Interviewer: The surface this nanobody covers is a mostly helical patch, part hydrophobic and part charged, on an NYN domain-containing protein from Helicobacter bilis.

The target sequence is: MAVKRPRVAIVFDSENNAAQTRQRITTSMERVLRHGNVVLKAAFGFASKRLQQTYREYGITNYSRNGRIDTQKNIADMRICKYAKEHYREFDCLVIVSDDNDFTPLLTFLKEKGKRVVVYGTQKVGRMLLCESNEYYELRKVCQ

The starting nanobody is: EVQLVESGGGLVQAGGSLRLSCVASGIIVELVAIAWYRQPPGNERDWVATIFGGDTNYADSVKGRFTVSRDNAKNTLYLQMNSLEPEDTATYYCWDFRNEIWGQGTLVTVSS

Modelled complex:
Amino acid sequence: MAVKRPRVAIVFDSENNAAQTRQRITTSMERVLRHGNVVLKAAFGFASKRLQQTYREYGITNYSRNGRIDTQKNIADMRICKYAKEHYREFDCLVIVSDDNDFTPLLTFLKEKGKRVVVYGTQKVGRMLLCESNEYYELRKVCQ
Amino acid sequence: EVQLVESGGGLVQAGGSLRLSCVASGIIVELVAIAWYRQPPGNERDWVATIFGGDTNYADSVKGRFTVSRDNAKNTLYLQMNSLEPEDTATYYCWDFRNEIWGQGTLVTVSS
């Protein structure tokens, strides 16, 4: 056998613009294969019915609850951080799909544990998040 | 150009088995997410199964009975359908997530 491929976790911040369309989920899932073998796929926060169906189709575990898009950004952020800290021994690389600077301390924590941290975001990506990441990819809008 | 061609449909008795094929051109099936959907007569298309990388995912109604697989050398997706029920009667389609392309479909009829 050749060198073992990295184990990759991808997490979606469903309430962030970076993760709010089927096309951006599709692009993220195609690109994540470049980092290694995907072992964990999870989504947090409110997601529309269309996004929830896309998550099912990709086998992305949907941890969204209660359906309120406007109120629970901090709760989704906390759940993502908890999930990553509970599972970091299962992956070598985390891909987070979000623009939100609030994840910057999570990236710092994971890097201290020897993990590679990757951000998929938009042109609105937080500067601190971008600077803390090992790699950044911009999910571009697709004109219909 | 991208094309998906489904085949292998037919008439089968309840409890029986059938294997569907989806031959792709213009894409490499190993590198993309491809799904099987089905459309029961008079109803909307429903998701059945997806293969993506080394991962497979199934709708609850088909788990344990259907298996999706891929032959990369033939650029072909398969759907093995076992323990068929009359409710599985539908036209079955491949769907390419990247290009948003459907195949022509293949009809499966499960009789009691």
């Amino acid at each position: 056998m050749a060198v073992k491929r990295p184990r990759v976790a991808i997490v979606f911040d469903s309430e962030n613009n970076a993760a709010q369309t089927r096309q951006r989920i599709t692009t993220s899932m195609e690109r994540v294969l470049r980092h290694g073998n995907v072992v964990l796929k999870a989504a947090f926060g409110f997601a529309s019915k269309r996004l929830q169906q896309t998550y099912r189709e990709y086998g992305i575990t949907n941890y969204s609850r209660n359906g309120r898009i406007d109120t629970q950004k901090n709760i989704a952020d906390m759940r993502i951080c908890k999930y990553a800290k509970e599972h970091y021994r299962e992956f070598d690389c985390l891909v987070i799909v979000s623009d939100d600077n609030d994840f910057t301390p999570l990236l710092t924590f994971l890097k201290e544990k020897g993990k590679r941290v990757v951000v998929y975001g938009t042109q609105k990506v937080g500067r601190m998040l971008l600077c803390e990441s090992n790699e950044y990819y911009e999910l571009r809008k697709v004109c219909q | 150009e991208v094309q998906l061609v489904e085949s292998g449909g037919g008439l089968v008795q309840a409890g029986g088995s059938l294997r569907l094929s989806c031959v792709a051109s213009g894409i490499i099936v190993e590198l993309v997410a491809i799904a099987w959907y089905r459309q029961p007569p008079g109803n909307e298309r429903d998701w059945v199964a997806t293969i993506f990388g080394g991962d497979t995912n199934y709708a609850d109604s088909v788990k344990g009975r259907f298996t999706v697989s891929r032959d990369n050398a033939k650029n072909t997706l398969y759907l093995q359908m076992n323990s068929l029920e009359p409710e599985d009667t539908a036209t079955y389609y491949c769907w390419d997530f990247r290009n948003e392309i459907w195949g022509q479909g293949t009809l499966v009829t499960v009789s009691s």

How do they meet?

Designer: Binder F52 lies against target M29, E30, L33 and Y58, while the framework meets target R56 and E57. Binder D55 and R98 form salt bridges with target K41 and E30, respectively. All structures here are models, and the effects on binding are estimates untested by experiment.

Interviewer: Call the best design so far the reference. Binder W95, in CDR3, only grazes target R22. What does W95Q do?

Designer: Computed binding goes up sharply, and this mutant becomes the reference. Glutamine also just grazes R22, while binder Y37 gains packing against target E57. Removing bulk may let neighbors settle, though the contacts hardly explain so large a gain.

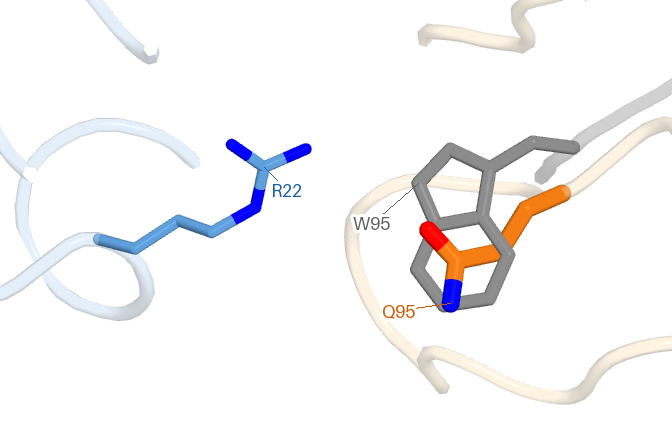
W95Q beside target R22, with the old side chain gray, the new one orange and target residues blue. These views use one predicted model apiece and draw its polar contacts as dashes; the text goes by what most predictions agree on, which may be fewer bonds.

Interviewer: And L31G+F52D? L31 brushes target E30, and F52 covers the patch around target L33 and Y58.

Designer: That is a far poorer predicted binder, with no reliable pose. Putting a charge against hydrophobic side chains is probably costly, but the glycine could contribute too.

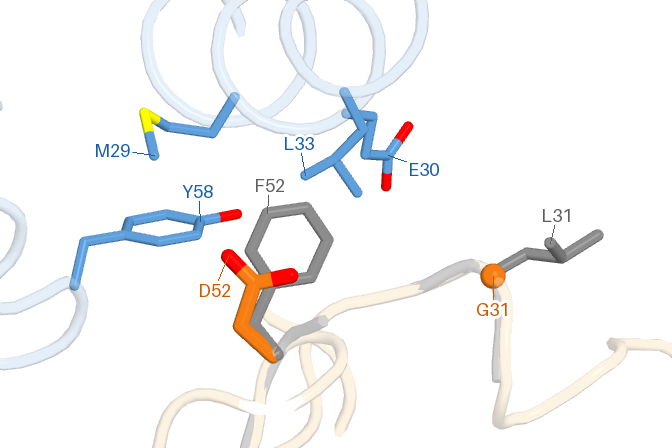
L31G+F52D laid onto the reference pose, with target M29, E30, L33 and Y58.

Interviewer: G54, in CDR2, has no consistent contact with the target. How about G54D?

Designer: It is predicted to be tolerated, with no real gain, so the reference stays. Aspartate finds no steady partner either, which probably explains the indifference.

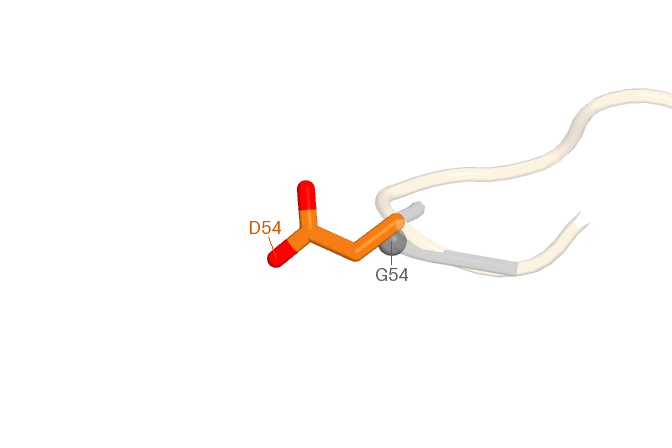
G54D, with no target residue close enough to draw.

Interviewer: A33R+F97H changes two residues resting on target Y58, with F97 also against target E57. What happens?

Designer: The calculation strongly disfavors it and gives no dependable placement. Arginine may be too large for alanine's space, and histidine is more polar than phenylalanine, but their effects cannot be separated.

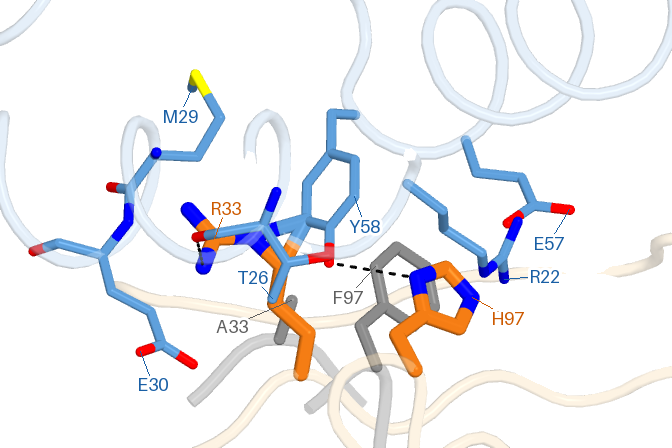
A33R+F97H among target R22, T26, M29, E30, E57 and Y58.

Interviewer: What about A33F+E100N? A33, in CDR1, meets target Y58, and E100, in CDR3, forms a salt bridge with target R22.

Designer: Computed binding goes down steeply, and the binding geometry is uncertain. Crowding at position 33 would fit both this mutant and the arginine one, although removing the E100 charge may also matter.

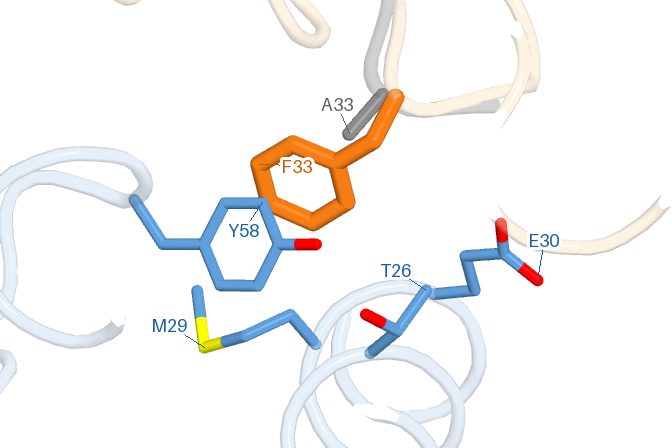
A33F with target T26, M29, E30 and Y58.

Interviewer: In CDR3, F97 lies against target E57 and Y58, while R98 pairs with target E30 and hydrogen-bonds to target T27. How does F97D+R98T fare?

Designer: It comes out far behind in the prediction, without a convincing pose. The pair removes a ring and a positive charge while adding an acid near target glutamates, so lost packing and repulsion are both plausible.

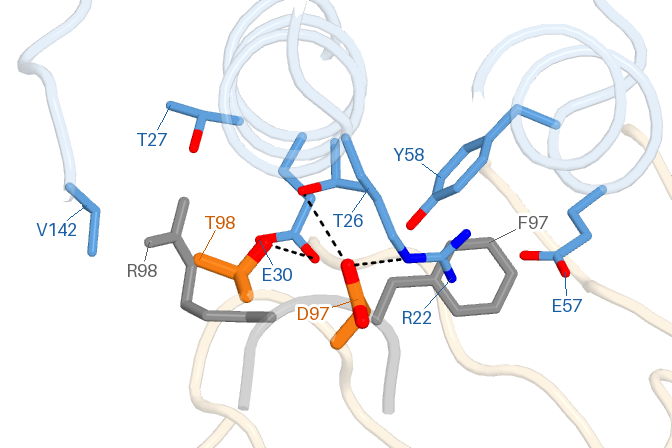
F97D+R98T with target residues including R22, T27, E30, E57 and Y58.

Interviewer: L31, in CDR1, makes only glancing contact with target E30. What does L31Y change?

Designer: Computed binding is about level, and leucine stays. Tyrosine makes no lasting target contact, suggesting that this position lies at the interface's edge.

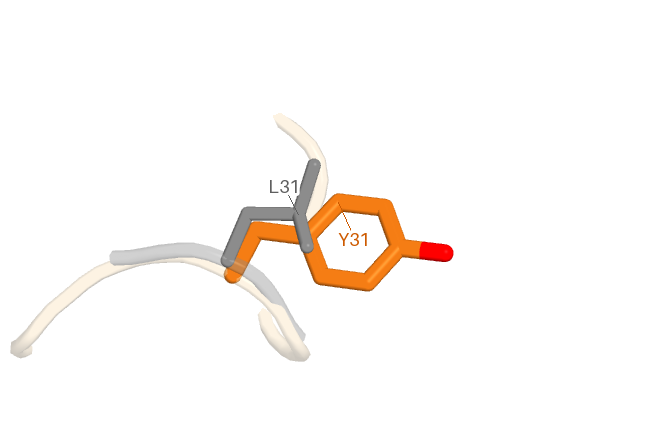
L31Y, with no target residue near enough to show.

Interviewer: Binder N57, in CDR2, lightly touches target R56 through G59. And N57T?

Designer: It is a poorer predicted binder. Threonine hydrogen-bonds to the backbone of target E57 and sits against target G59, so the contacts do not explain the decline.

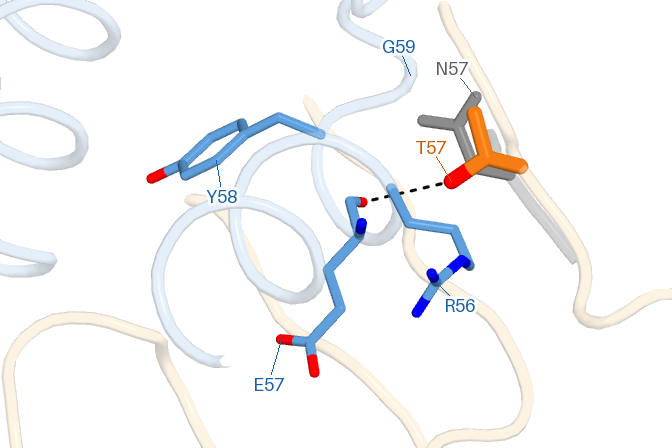
N57T with target R56, E57, Y58 and G59.

Interviewer: G53, in CDR2, has no steady partner, and F97 leans on target E57 and Y58. What comes of G53Q+F97Y?

Designer: The pair is predicted to be advantageous and joins W95Q in the reference. Binder Q53 reaches target L33. Y97 keeps the ring contacts, adds packing against target R22 and hydrogen-bonds to target E57.

Nearby, binder Q95 gains a hydrogen bond to target R22. Binder N57 now rests on target E57 and bonds to its backbone, while binder T50 loses that bond and Y37 loses its packing there. Either the added hydroxyl or the extra CDR2 contact could be responsible.

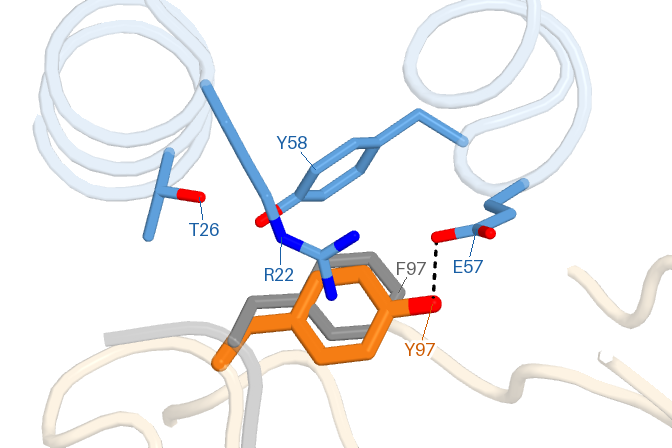
F97Y with target R22, T26, E57 and Y58.

Interviewer: Consider V32F+D55L. V32, in CDR1, skims target E30, and D55, in CDR2, pairs with target K41.

Designer: That is predicted to be severely damaging, and no trustworthy pose emerges. Leucine cannot form the salt bridge, and phenylalanine may crowd CDR1, but neither can be blamed alone.

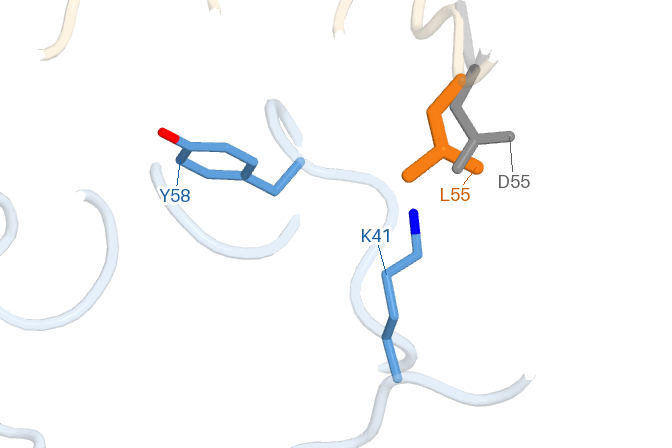
D55L laid onto the reference pose, with target K41 and Y58.

Interviewer: What about D55Q alone, at that same salt bridge with target K41?

Designer: Computed binding goes down. Glutamine keeps a hydrogen bond to K41, and binder N57 loses its packing against target E57. A neutral amide seems an incomplete substitute for a negative charge facing lysine.

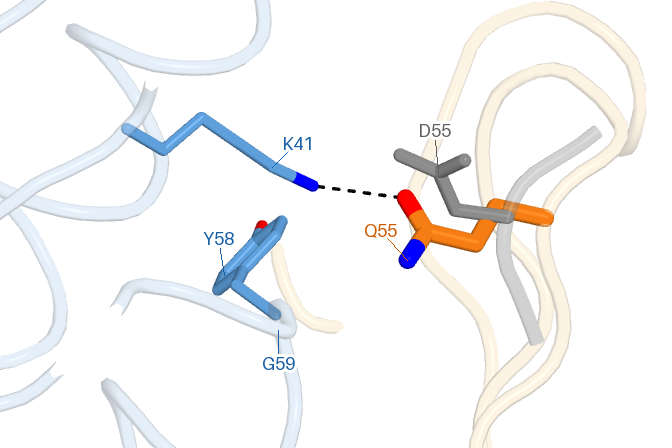
D55Q with target K41, Y58 and G59.

Interviewer: Binder Q53 rests against target L33. How does Q53S compare?

Designer: The two are roughly tied in the prediction, so glutamine stays. Serine also contacts L33, suggesting that a short side chain suffices. Binder Q95 loses its hydrogen bond to target R22 at little apparent cost.

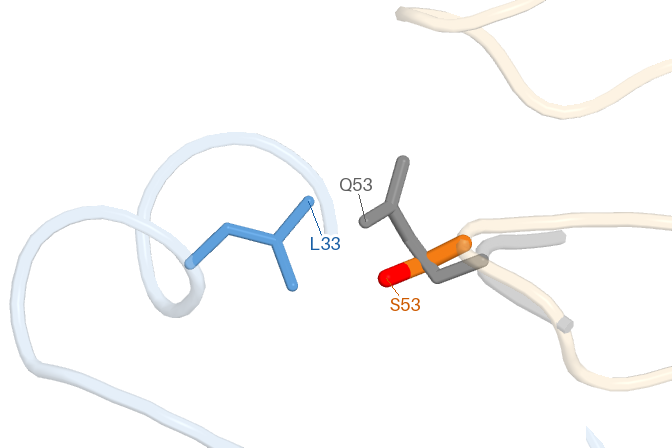
Q53S beside target L33.

Interviewer: In the reference, Q95 still hydrogen-bonds to target R22. What does Q95W, restoring the starting residue, do?

Designer: It is favored by the calculation and becomes the reference. Tryptophan merely brushes R22, so direct contacts offer no explanation. The preference here has reversed since G53Q+F97Y came in, which suggests that the best residue depends on its neighbors.

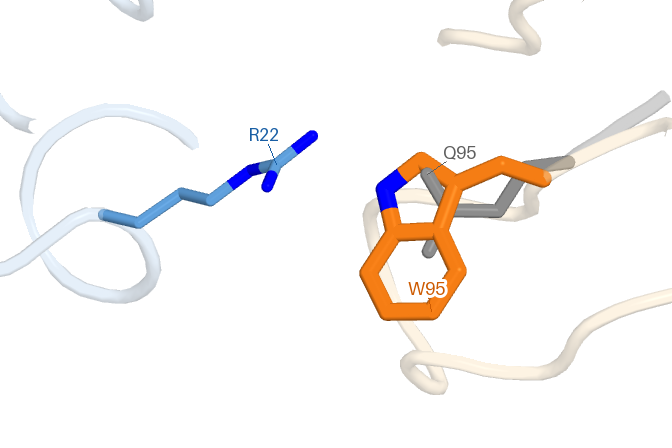
Q95W beside target R22.

Interviewer: Binder E100 now only grazes target Q23. And E100S?

Designer: Computed binding hardly moves, and the reference is unchanged. Serine grazes Q23 too, so the charge appears dispensable in this setting.

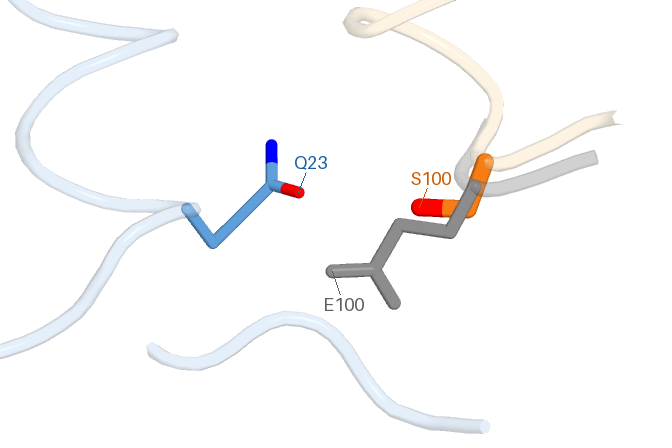
E100S beside target Q23.

Interviewer: T50, in CDR2, sits against target E57. What happens with T50K?

Designer: The mutant is a much poorer predicted binder. Lysine contacts target E57 and Y58 and hydrogen-bonds to the E57 backbone, while binder N57 loses its own bond there. No salt bridge appears, so the cost may come from confining a long, charged side chain without a matching charge.

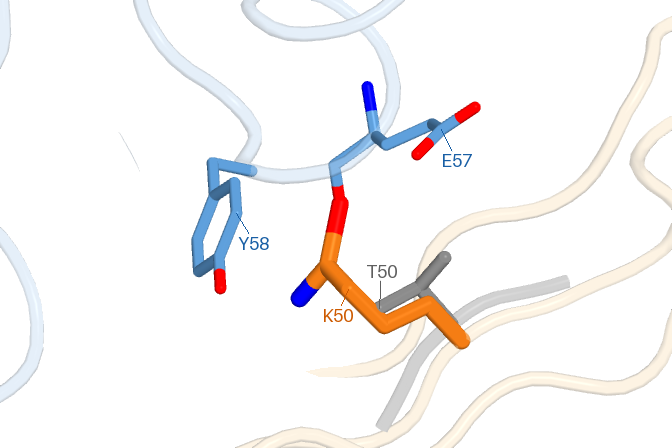
T50K with target E57 and Y58.

Interviewer: And W95E, where tryptophan is in faint contact with target R22?

Designer: It comes out behind in the prediction. Glutamate forms a salt bridge with R22, but binder Y37 loses its hydrogen bond to that arginine. The new pair may not repay the loss of that bond and the large ring.

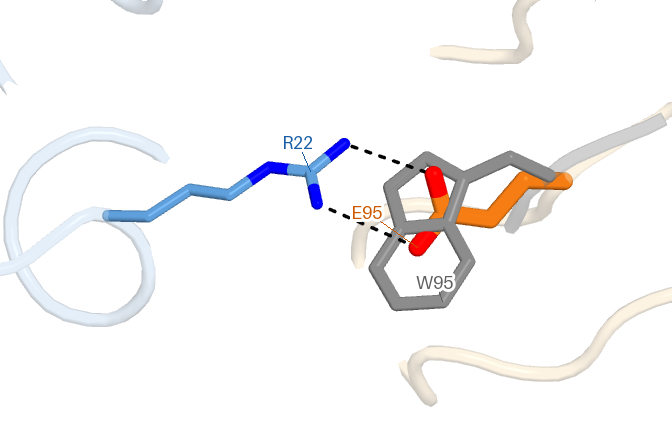
W95E beside target R22.

Interviewer: Which design is best overall?

Designer: The one carrying G53Q+F97Y, with tryptophan back at position 95. It is a far better predicted binder than the start, with a confidently modeled interface.

Its sequence is: EVQLVESGGGLVQAGGSLRLSCVASGIIVELVAIAWYRQPPGNERDWVATIFQGDTNYADSVKGRFTVSRDNAKNTLYLQMNSLEPEDTATYYCWDYRNEIWGQGTLVTVSS

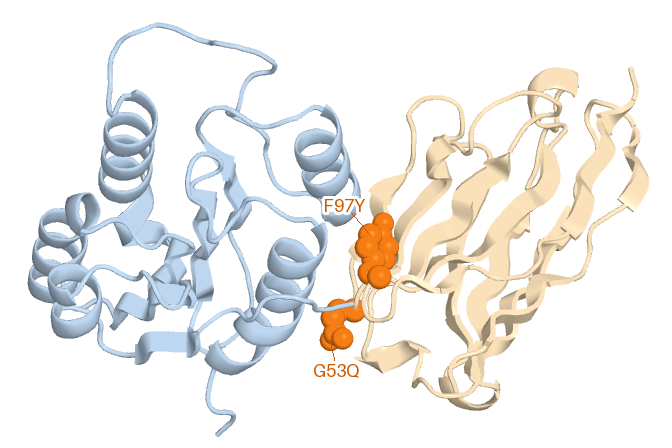
The whole final complex, target pale blue and binder pale orange, with side chains that differ from the start as orange spheres.

Interviewer: So what does this target want from a binder?

Designer: The predictions favor aromatic rings at the center: binder F52 over target M29, L33 and Y58, and binder Y97 against target Y58 and hydrogen-bonded to E57. They favor keeping binder A33 and T50 small, with Y37, W47 and N57 around target E57. Complementary charges flank this center, binder D55, R98 and D60 facing target K41, E30 and R56, respectively.

Single mutations support keeping T50, D55 and N57, whereas the case for A33, F52, Y97 and R98 rests on contacts and paired changes. Binder positions 31, 53, 54 and 100 allow some variation, and 95 depends on context. The calculations argue against bulk at 33 or 50, acids replacing the central rings, and neutralizing D55, and a new salt bridge or hydrogen bond does not guarantee better predicted binding.